Side-chain changes in a minibinder against a four-helix bundle from Accumulibacter

The target is a four-helix bundle protein from Accumulibacter sp., and the sequence used here may be just one domain of it.

Target sequence: MNPPDESGVEETGGSGAPAPEKIFLPPRAARAGVALERAMLFATWLVPVLERFPRSQRFLLGDRLQTLTLDIIEGLIEATYQKAPWDTLHRVNVLLEKQRVLCRLAYKLRHLDVRRYEFAARKLG

The starting binder is a helical miniprotein of 66 residues: ESIVEEIKDFFRARAKETGNPDAIRMVEEIVEDLDDDDDDEDGLEFLIAMLLLFLVRVAVWELLRA

Modelled complex:
């Protein structure tokens, strides 16, 4: 049973069920907290990385990386409030794959920029 | 150098614990991207980014197991 509000109805947060002791498995809320905490760590890492992006990349790729990060965090929060969060978690999984591929692209683009700069610097010497 | 190899080993161990072939392939891809540039500050930054994303992915996979 889902609580409609904070007043007067059976709360369906796992603490109300007298099933076997929860000490066997961590509840879904605690496992979701791990995912969210890790996503927050990634978000805090991303800020200084984006500050190092060239302006041309920052507008397109940097903006997309930030948007994906926030969407992942928001999806994880939504999942904690859903009785059946599977569709939301599958969507988050797709967002994570997009983020991984775009981060890899950003890294490869920085390598190409460095090589072009080093080549130009040698010709000026 | 040892710090980069420790991170790579951490990735490999976490991927094996999942038993998920997609996780193992993902870690192999990340490690392969860095084999040429292991002293680069940008390479370490990228490795940490990929590790953090991988740890999020593993936590999401754990949620999906339920």
């Amino acid at each position: 049973m889902n609580p409609p509000d904070e007043s007067g109805v059976e709360e369906t947060g796992g603490s109300g069920a007298p099933a076997p002791e929860k000490i066997f498995l961590p509840p879904r809320a605690a496992r979701a907290g791990v995912a969210l905490e890790r996503a927050m760590l990634f978000a805090t890492w991303l800020v200084p990385v984006l500050e190092r992006f060239p302006r041309s990349q920052r507008f397109l790729l940097g903006d997309r990386l930030q948007t994906l990060t926030l969407d992942i965090i928001e999806g994880l929060i939504e999942a904690t409030y859903q009785k059946a969060p599977w569709d939301t978690l599958h969507r988050v999984n797709v967002l994570l794959e997009k983020q991984r591929v775009l981060c890899r692209l950003a890294y490869k683009l920085r390598h190409l920029d460095v090589r072009r700069y080093e080549f130009a610097a040698r010709k000026l010497g | 150098e040892s710090i980069v190899e420790e991170i790579k080993d951490f990735f490999r161990a976490r991927a094996k614990e999942t038993g998920n072939p997609d996780a193992i392939r993902m870690v192999e891809e990340i490690v392969e991207d860095l084999d040429d540039d292991d002293d680069d500050e940008d390479g370490l930054e990228f490795l940490i980014a990929m590790l953090l994303l991988f740890l999020v992915r593993v936590a999401v996979w754990e949620l999906l197991r339920a």

The site is a helical surface on which the target's Ala35, Ala39, Leu41, Phe42, Trp45, Leu89 and Leu96 offer hydrophobic contact, amid many arginines, including Arg31, Arg38, Arg100 and Arg104. The binder lays its third helix along this surface, while its second helix presents acidic side chains to the target's Arg100, Arg104 and Lys108. All structures and binding outcomes here are computational predictions, not experimental measurements. Substitutions always refer to the binder.

1. The variant combining p.Phe46Val, p.Leu53Glu, p.Ala59Leu and p.Leu63Tyr is strongly disfavored by the calculation. In the starting binder, Phe46 rests against the target's Arg104 and Tyr107, Leu53 against Phe42, Gln99 and Arg100, Ala59 against Ala35, and Leu63 against Arg28, Arg31, Ala32 and Leu89. The variant cannot be placed reliably, so there are no new contacts to read. Putting a carboxylate beside the target's Phe42 is a plausible cost, but the four changes cannot be separated.

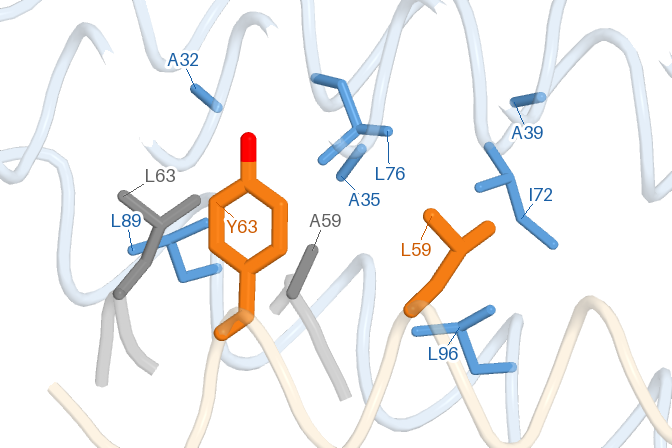
Substitutions p.Leu63Tyr and p.Ala59Leu near the target's Ala32, Ala35 and Leu89, with old side chains in gray, new ones in orange and target residues in blue. In every panel, a dashed line is a polar contact in that particular model; only those that persist from model to model count as bonds in the text.

2. With p.Leu55Glu, predicted binding is essentially unchanged. The binder's leucine lies against the target's Arg38, with a hydrogen bond involving the backbone. Glutamate keeps the contact but loses that bond and forms no salt bridge, so an opposite charge nearby brings no evident gain. The leucine stays.

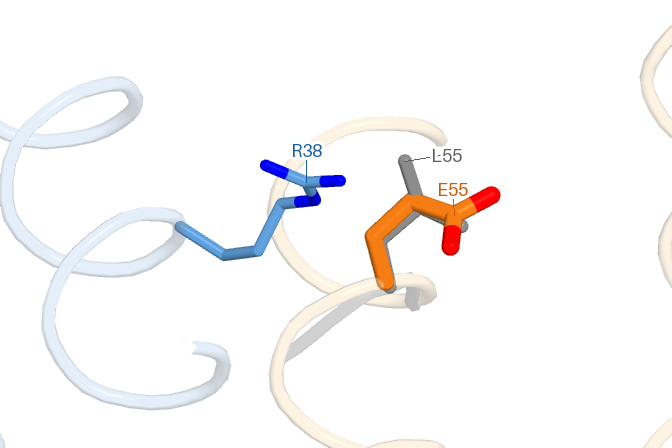
Substitution p.Leu55Glu beside the target's Arg38.

3. The substitution p.Asp42Gln leaves the modelled interface about as good as before. The binder's Asp42, early in the third helix, forms salt bridges with the target's Arg52 and Arg110, whereas glutamine only grazes Tyr107 and Arg110. These bridges seem dispensable, perhaps because the binder's Glu45 pairs with the same arginines in the starting design. The variant is not carried forward.

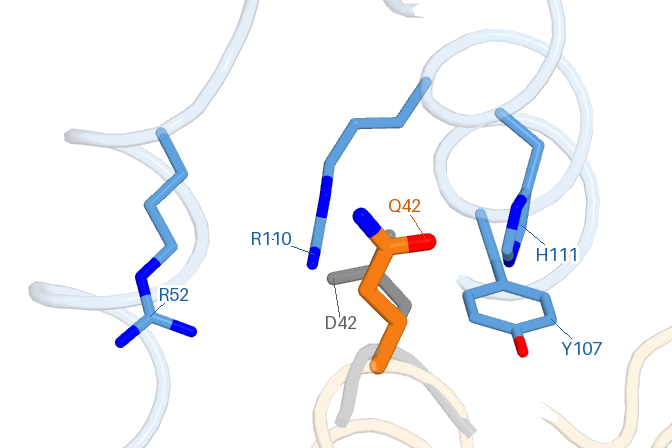
Substitution p.Asp42Gln with the target's Arg52, Tyr107, Arg110 and His111.

4. The substitution p.Ala59Ile is predicted to improve binding. Alanine reaches only the target's Ala35, while isoleucine also meets Val34 and Arg31. The larger hydrocarbon side chain probably covers nonpolar surface that a methyl group leaves open. Elsewhere the binder's Ile30, Ala49 and Val60 gain contacts, although Leu55 loses its backbone hydrogen bond with the target's Arg38. This becomes the best design so far, and Ile59 is carried forward.

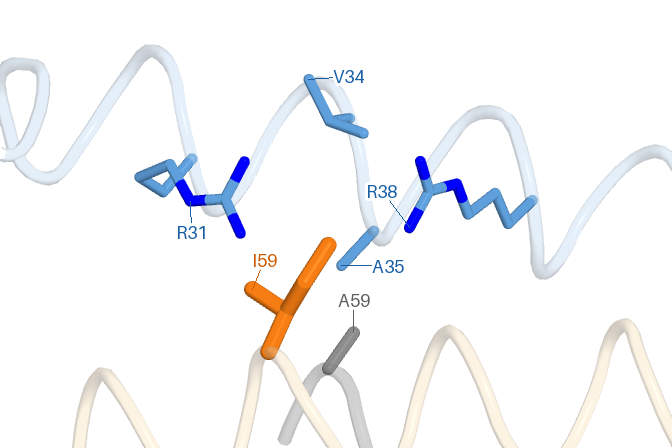
Substitution p.Ala59Ile with the target's Arg31, Val34, Ala35 and Arg38.

5. When p.Met26Gln, p.Glu62Leu, p.Leu63Phe and p.Ala66Val are made together, the modelled interface deteriorates sharply. The binder's Gln26 keeps methionine's contact with the target's Arg100 and adds a hydrogen bond to Glu97. Its Phe63 covers much the same patch as leucine, and Val66, like alanine, only skims the target's Trp86. The clearest local loss is at binder position 62, where leucine cannot replace glutamate's salt bridge with the target's Arg31. That may contribute, but it is not tested alone.

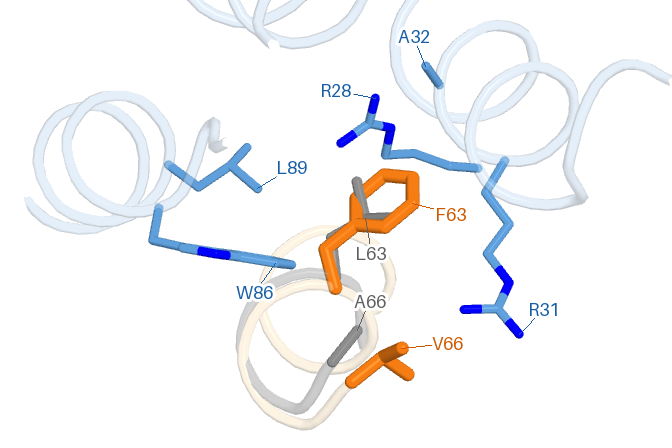
Substitutions p.Leu63Phe and p.Ala66Val with the target's Arg28, Arg31, Ala32, Trp86 and Leu89.

6. The calculation is largely indifferent to p.Leu52Met. Both side chains, in the middle of the binder's third helix, lie against the target's Leu41, Phe42 and Trp45. A flexible hydrophobic residue of similar size apparently serves this aromatic patch equally well, and leucine is kept.

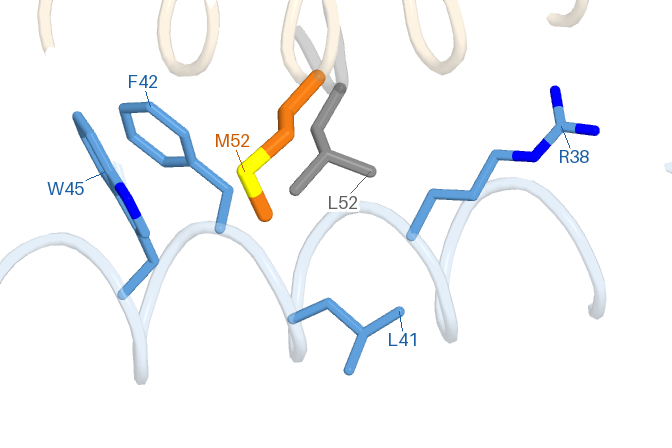
Substitution p.Leu52Met with the target's Arg38, Leu41, Phe42 and Trp45.

7. Combining p.Phe46Tyr, p.Ile48Ser, p.Leu52Ile and p.Leu53Phe greatly reduces predicted binding. The binder's Ser48 loses isoleucine's hold on the target's Trp45, and its Ile52 also leaves that ring, touching Arg38 instead. The binder's Tyr46 loses the target's Cys103, while Phe53 keeps leucine's neighbors. Uncovering the broad tryptophan surface is a reasonable explanation, though the blame cannot be assigned to one substitution.

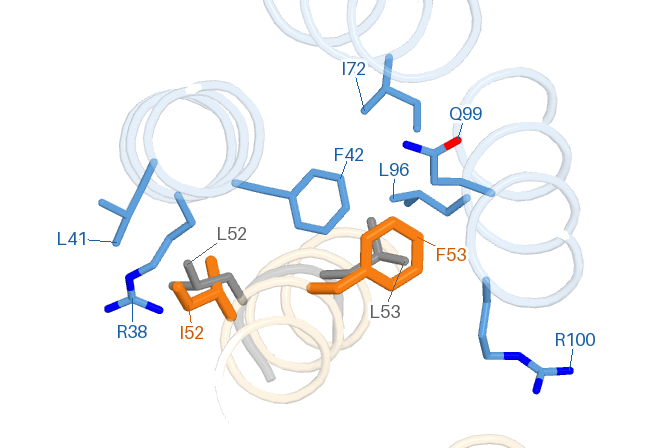
Substitutions p.Leu53Phe and p.Leu52Ile with the target's Arg38, Leu41, Phe42, Leu96, Gln99 and Arg100.

8. The set p.Phe46Asn, p.Leu52Val, p.Arg57Gln and p.Ala66Phe is predicted to impair binding severely. The binder's Asn46 retains only Tyr107 of phenylalanine's target partners, and the shorter Val52 no longer reaches the target's Trp45. Its Gln57 still hydrogen-bonds to the target's Asn93 but gives up arginine's salt bridge with Glu97. Relief of the like-charge approach to the target's Arg100, and a new contact from the binder's Phe66 to Arg28, apparently do not offset these losses.

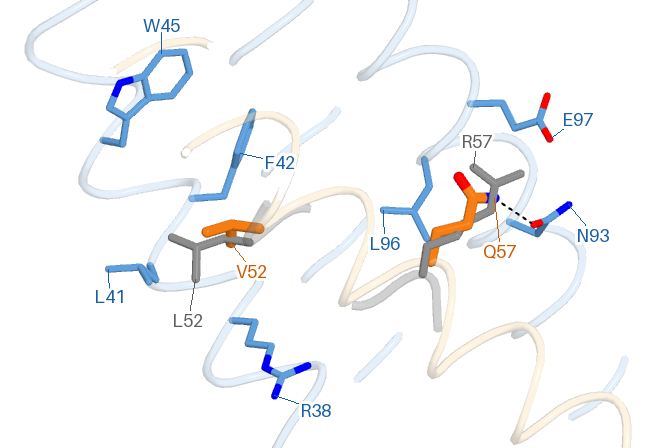
Substitutions p.Arg57Gln and p.Leu52Val with the target's Leu41, Phe42, Trp45, Asn93, Leu96 and Glu97.

9. On its own, p.Phe46Glu leaves predicted binding about level with the best design so far. Phenylalanine spans the target's Cys103, Arg104 and Tyr107, and glutamate touches only Tyr107. The binder's Glu45 gains a salt bridge with the target's Arg110, while its Glu29 loses those with Arg100 and Arg104. An acid may suit these basic surroundings well enough to make up for the missing ring. Phe46 remains.

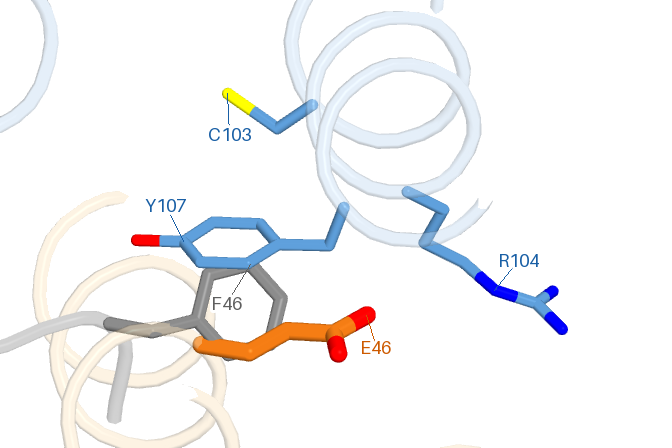
Substitution p.Phe46Glu with the target's Cys103, Arg104 and Tyr107.

10. The modelled interface deteriorates markedly with p.Val60Asn. The binder's valine sits against the target's Asn93 and Leu96. Asparagine leaves both for Leu89, hydrogen-bonding to its backbone, and the binder's Ile48 loses the target's Trp45 farther along. The new bond probably cannot repay the cost of moving a polar amide out of water and onto a leucine-rich surface.

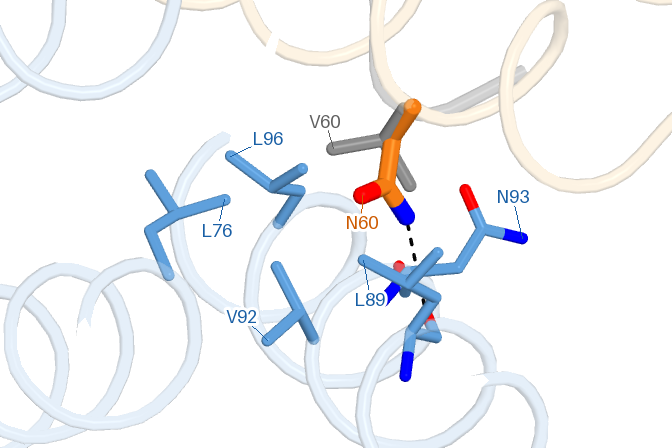
Substitution p.Val60Asn with the target's Leu76, Leu89, Val92, Asn93 and Leu96.

11. The substitution p.Phe46Leu is disfavored by the calculation. Leucine keeps the target's Tyr107 but loses Cys103 and Arg104, and the binder's Glu29 and Ile30 also lose close contact with Arg104. Glutamate makes the same reduced contact at this position without penalty, so lost surface cannot be the whole story. Perhaps leucine falls short because it offers the basic surroundings neither a ring nor a negative charge.

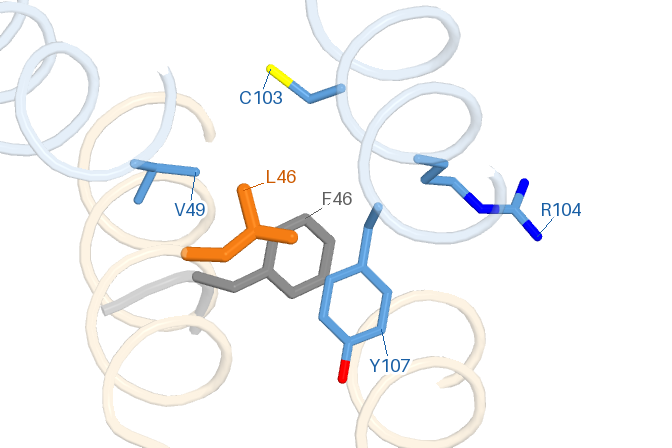
Substitution p.Phe46Leu with the target's Val49, Cys103, Arg104 and Tyr107.

12. With p.Leu53Thr, predicted binding is drastically reduced. The binder's leucine sits centrally, among the target's Phe42, Leu96, Gln99 and Arg100, and the variant has no dependable docked arrangement. Threonine is shorter, more polar and less suited to a helix, any of which could matter. This single change suggests that Leu53 is an anchor, consistent with the result for the variant carrying glutamate here.

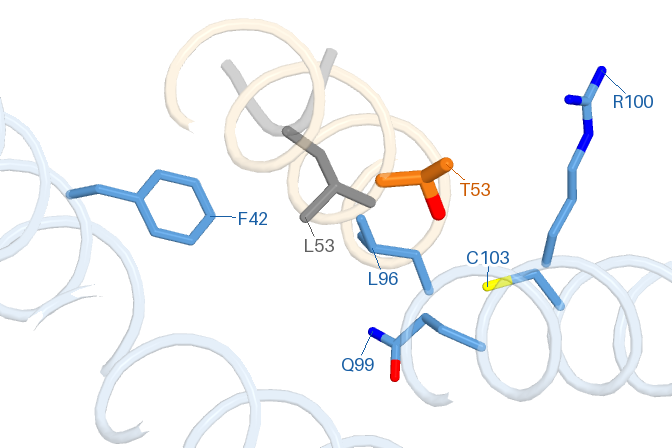
Substitution p.Leu53Thr with the target's Phe42, Leu96, Gln99, Arg100 and Cys103.

13. Together, p.Asp33Asn, p.Leu34Lys, p.Phe46Tyr and p.Glu62Asp are predicted to impair binding. On the binder's second helix, Asn33 touches the target's Arg104 but loses aspartate's salt bridges to it and to Lys108, and Lys34 gives up leucine's contact with Tyr107. The binder's Tyr46 keeps the target's Arg104 and Tyr107 but not Cys103, and Asp62 preserves the bridge to Arg31. Removing an acid and adding a base opposite a positive surface is the likeliest cause, though this is not isolated.

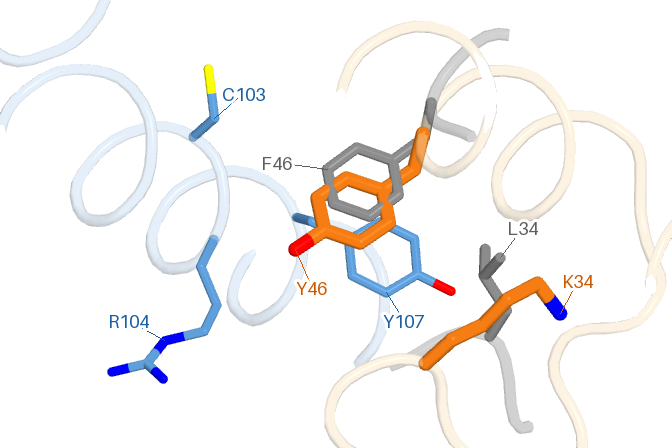
Substitutions p.Phe46Tyr and p.Leu34Lys with the target's Cys103, Arg104 and Tyr107.

14. The variant with p.Leu55Tyr, p.Val56Ile, p.Arg57His and p.Glu62Tyr is heavily disfavored by the calculation. The binder's Tyr55 leans on the target's Arg38 more than leucine does, and Ile56 keeps valine's contacts with Arg38, Ala39 and Leu96. However, the binder's His57 retains only the target's Leu96, losing the hydrogen bond to Asn93 and the salt bridge to Glu97, and Tyr62 touches Arg31 without pairing with its charge. The lost polar interactions may well outweigh the added bulk.

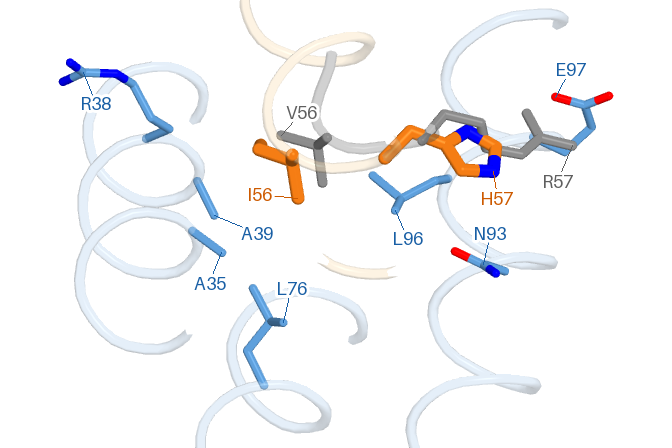
Substitutions p.Val56Ile and p.Arg57His with the target's Arg38, Ala39, Asn93, Leu96 and Glu97.

15. Predicted binding falls steeply with p.Trp61His. Both rings hydrogen-bond to the target's Asn93, so the direct contact does not explain the result. Elsewhere, the binder's Leu53 loses the target's Leu96, its Arg57 loses packing against Asn93, and its Asp33 loses the bridge to Lys108. The larger indole may help hold the helix in position, but that is conjecture.

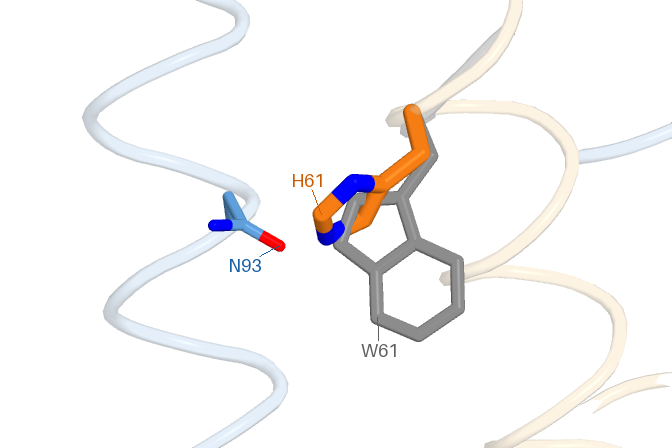
Substitution p.Trp61His beside the target's Asn93.

16. With p.Asp42Gln, p.Phe46Tyr, p.Met50Gln and p.Val56Ile, the modelled interface improves. The binder's Gln42 gives up the salt bridge to the target's Arg52, while its Glu45 gains one to Arg110. Its Tyr46 keeps all of phenylalanine's partners, and Ile56 keeps valine's with slightly more bulk. The binder's Gln50 loses methionine's contact with the target's Cys103 but stays against Arg100 and hydrogen-bonds to its backbone. That bond is an attractive explanation, yet no substitution can claim the credit: Gln42 is neutral alone, and Tyr46 and Ile56 also occur in disfavored combinations. All four are carried forward.

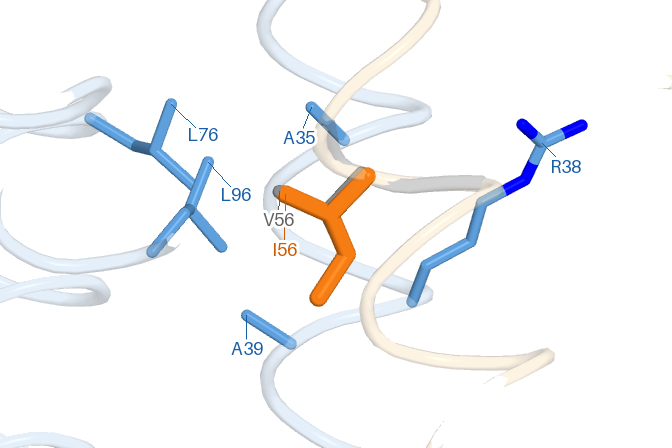
Substitution p.Val56Ile with the target's Ala35, Arg38, Ala39, Leu76 and Leu96.

The best design overall is variant 16, which differs from the start by p.Asp42Gln, p.Phe46Tyr, p.Met50Gln, p.Val56Ile and p.Ala59Ile. Its interface is modelled with confidence, and its predicted binding is far better than that of the starting design.

Final sequence: ESIVEEIKDFFRARAKETGNPDAIRMVEEIVEDLDDDDDDEQGLEYLIAQLLLFLIRVIVWELLRA

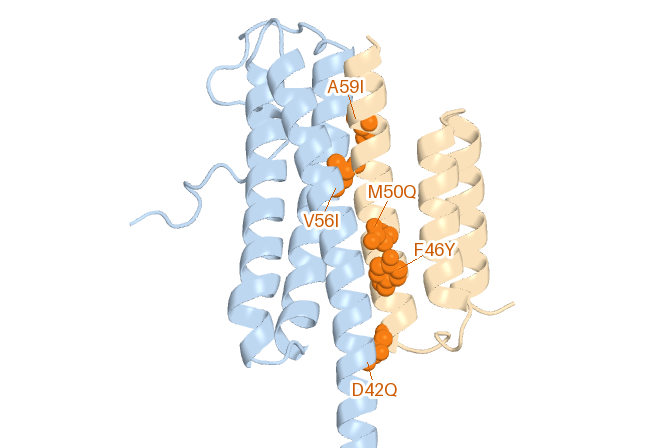
The whole final complex, with the target in pale blue, the binder in pale orange and the side chains that differ from the start as orange spheres.

Against this target, the predictions favor a helix with a continuous hydrophobic face. Single substitutions make the strongest case for the binder's Leu53 against the target's Phe42, Val60 against Leu96, Ile59 over Val34 and Ala35, and Trp61 beside Asn93. Binder position 52 accepts leucine or methionine, and the combined variants suggest keeping the target's Trp45 covered. Binder position 46 accommodates an aromatic ring or glutamate better than leucine.

Around that face, the predictions favor polar partners, though this evidence comes from combined changes: acids at binder positions 33 and 62 for the target's Arg104, Lys108 and Arg31, Arg57 for its Asn93 and Glu97, and possibly Gln50 for the backbone of its Arg100. Charge matters little at binder positions 42 and 55. The changes to avoid are polar side chains at binder positions 53 and 60, histidine in place of Trp61, and probably the loss of the paired charges at 33, 57 and 62.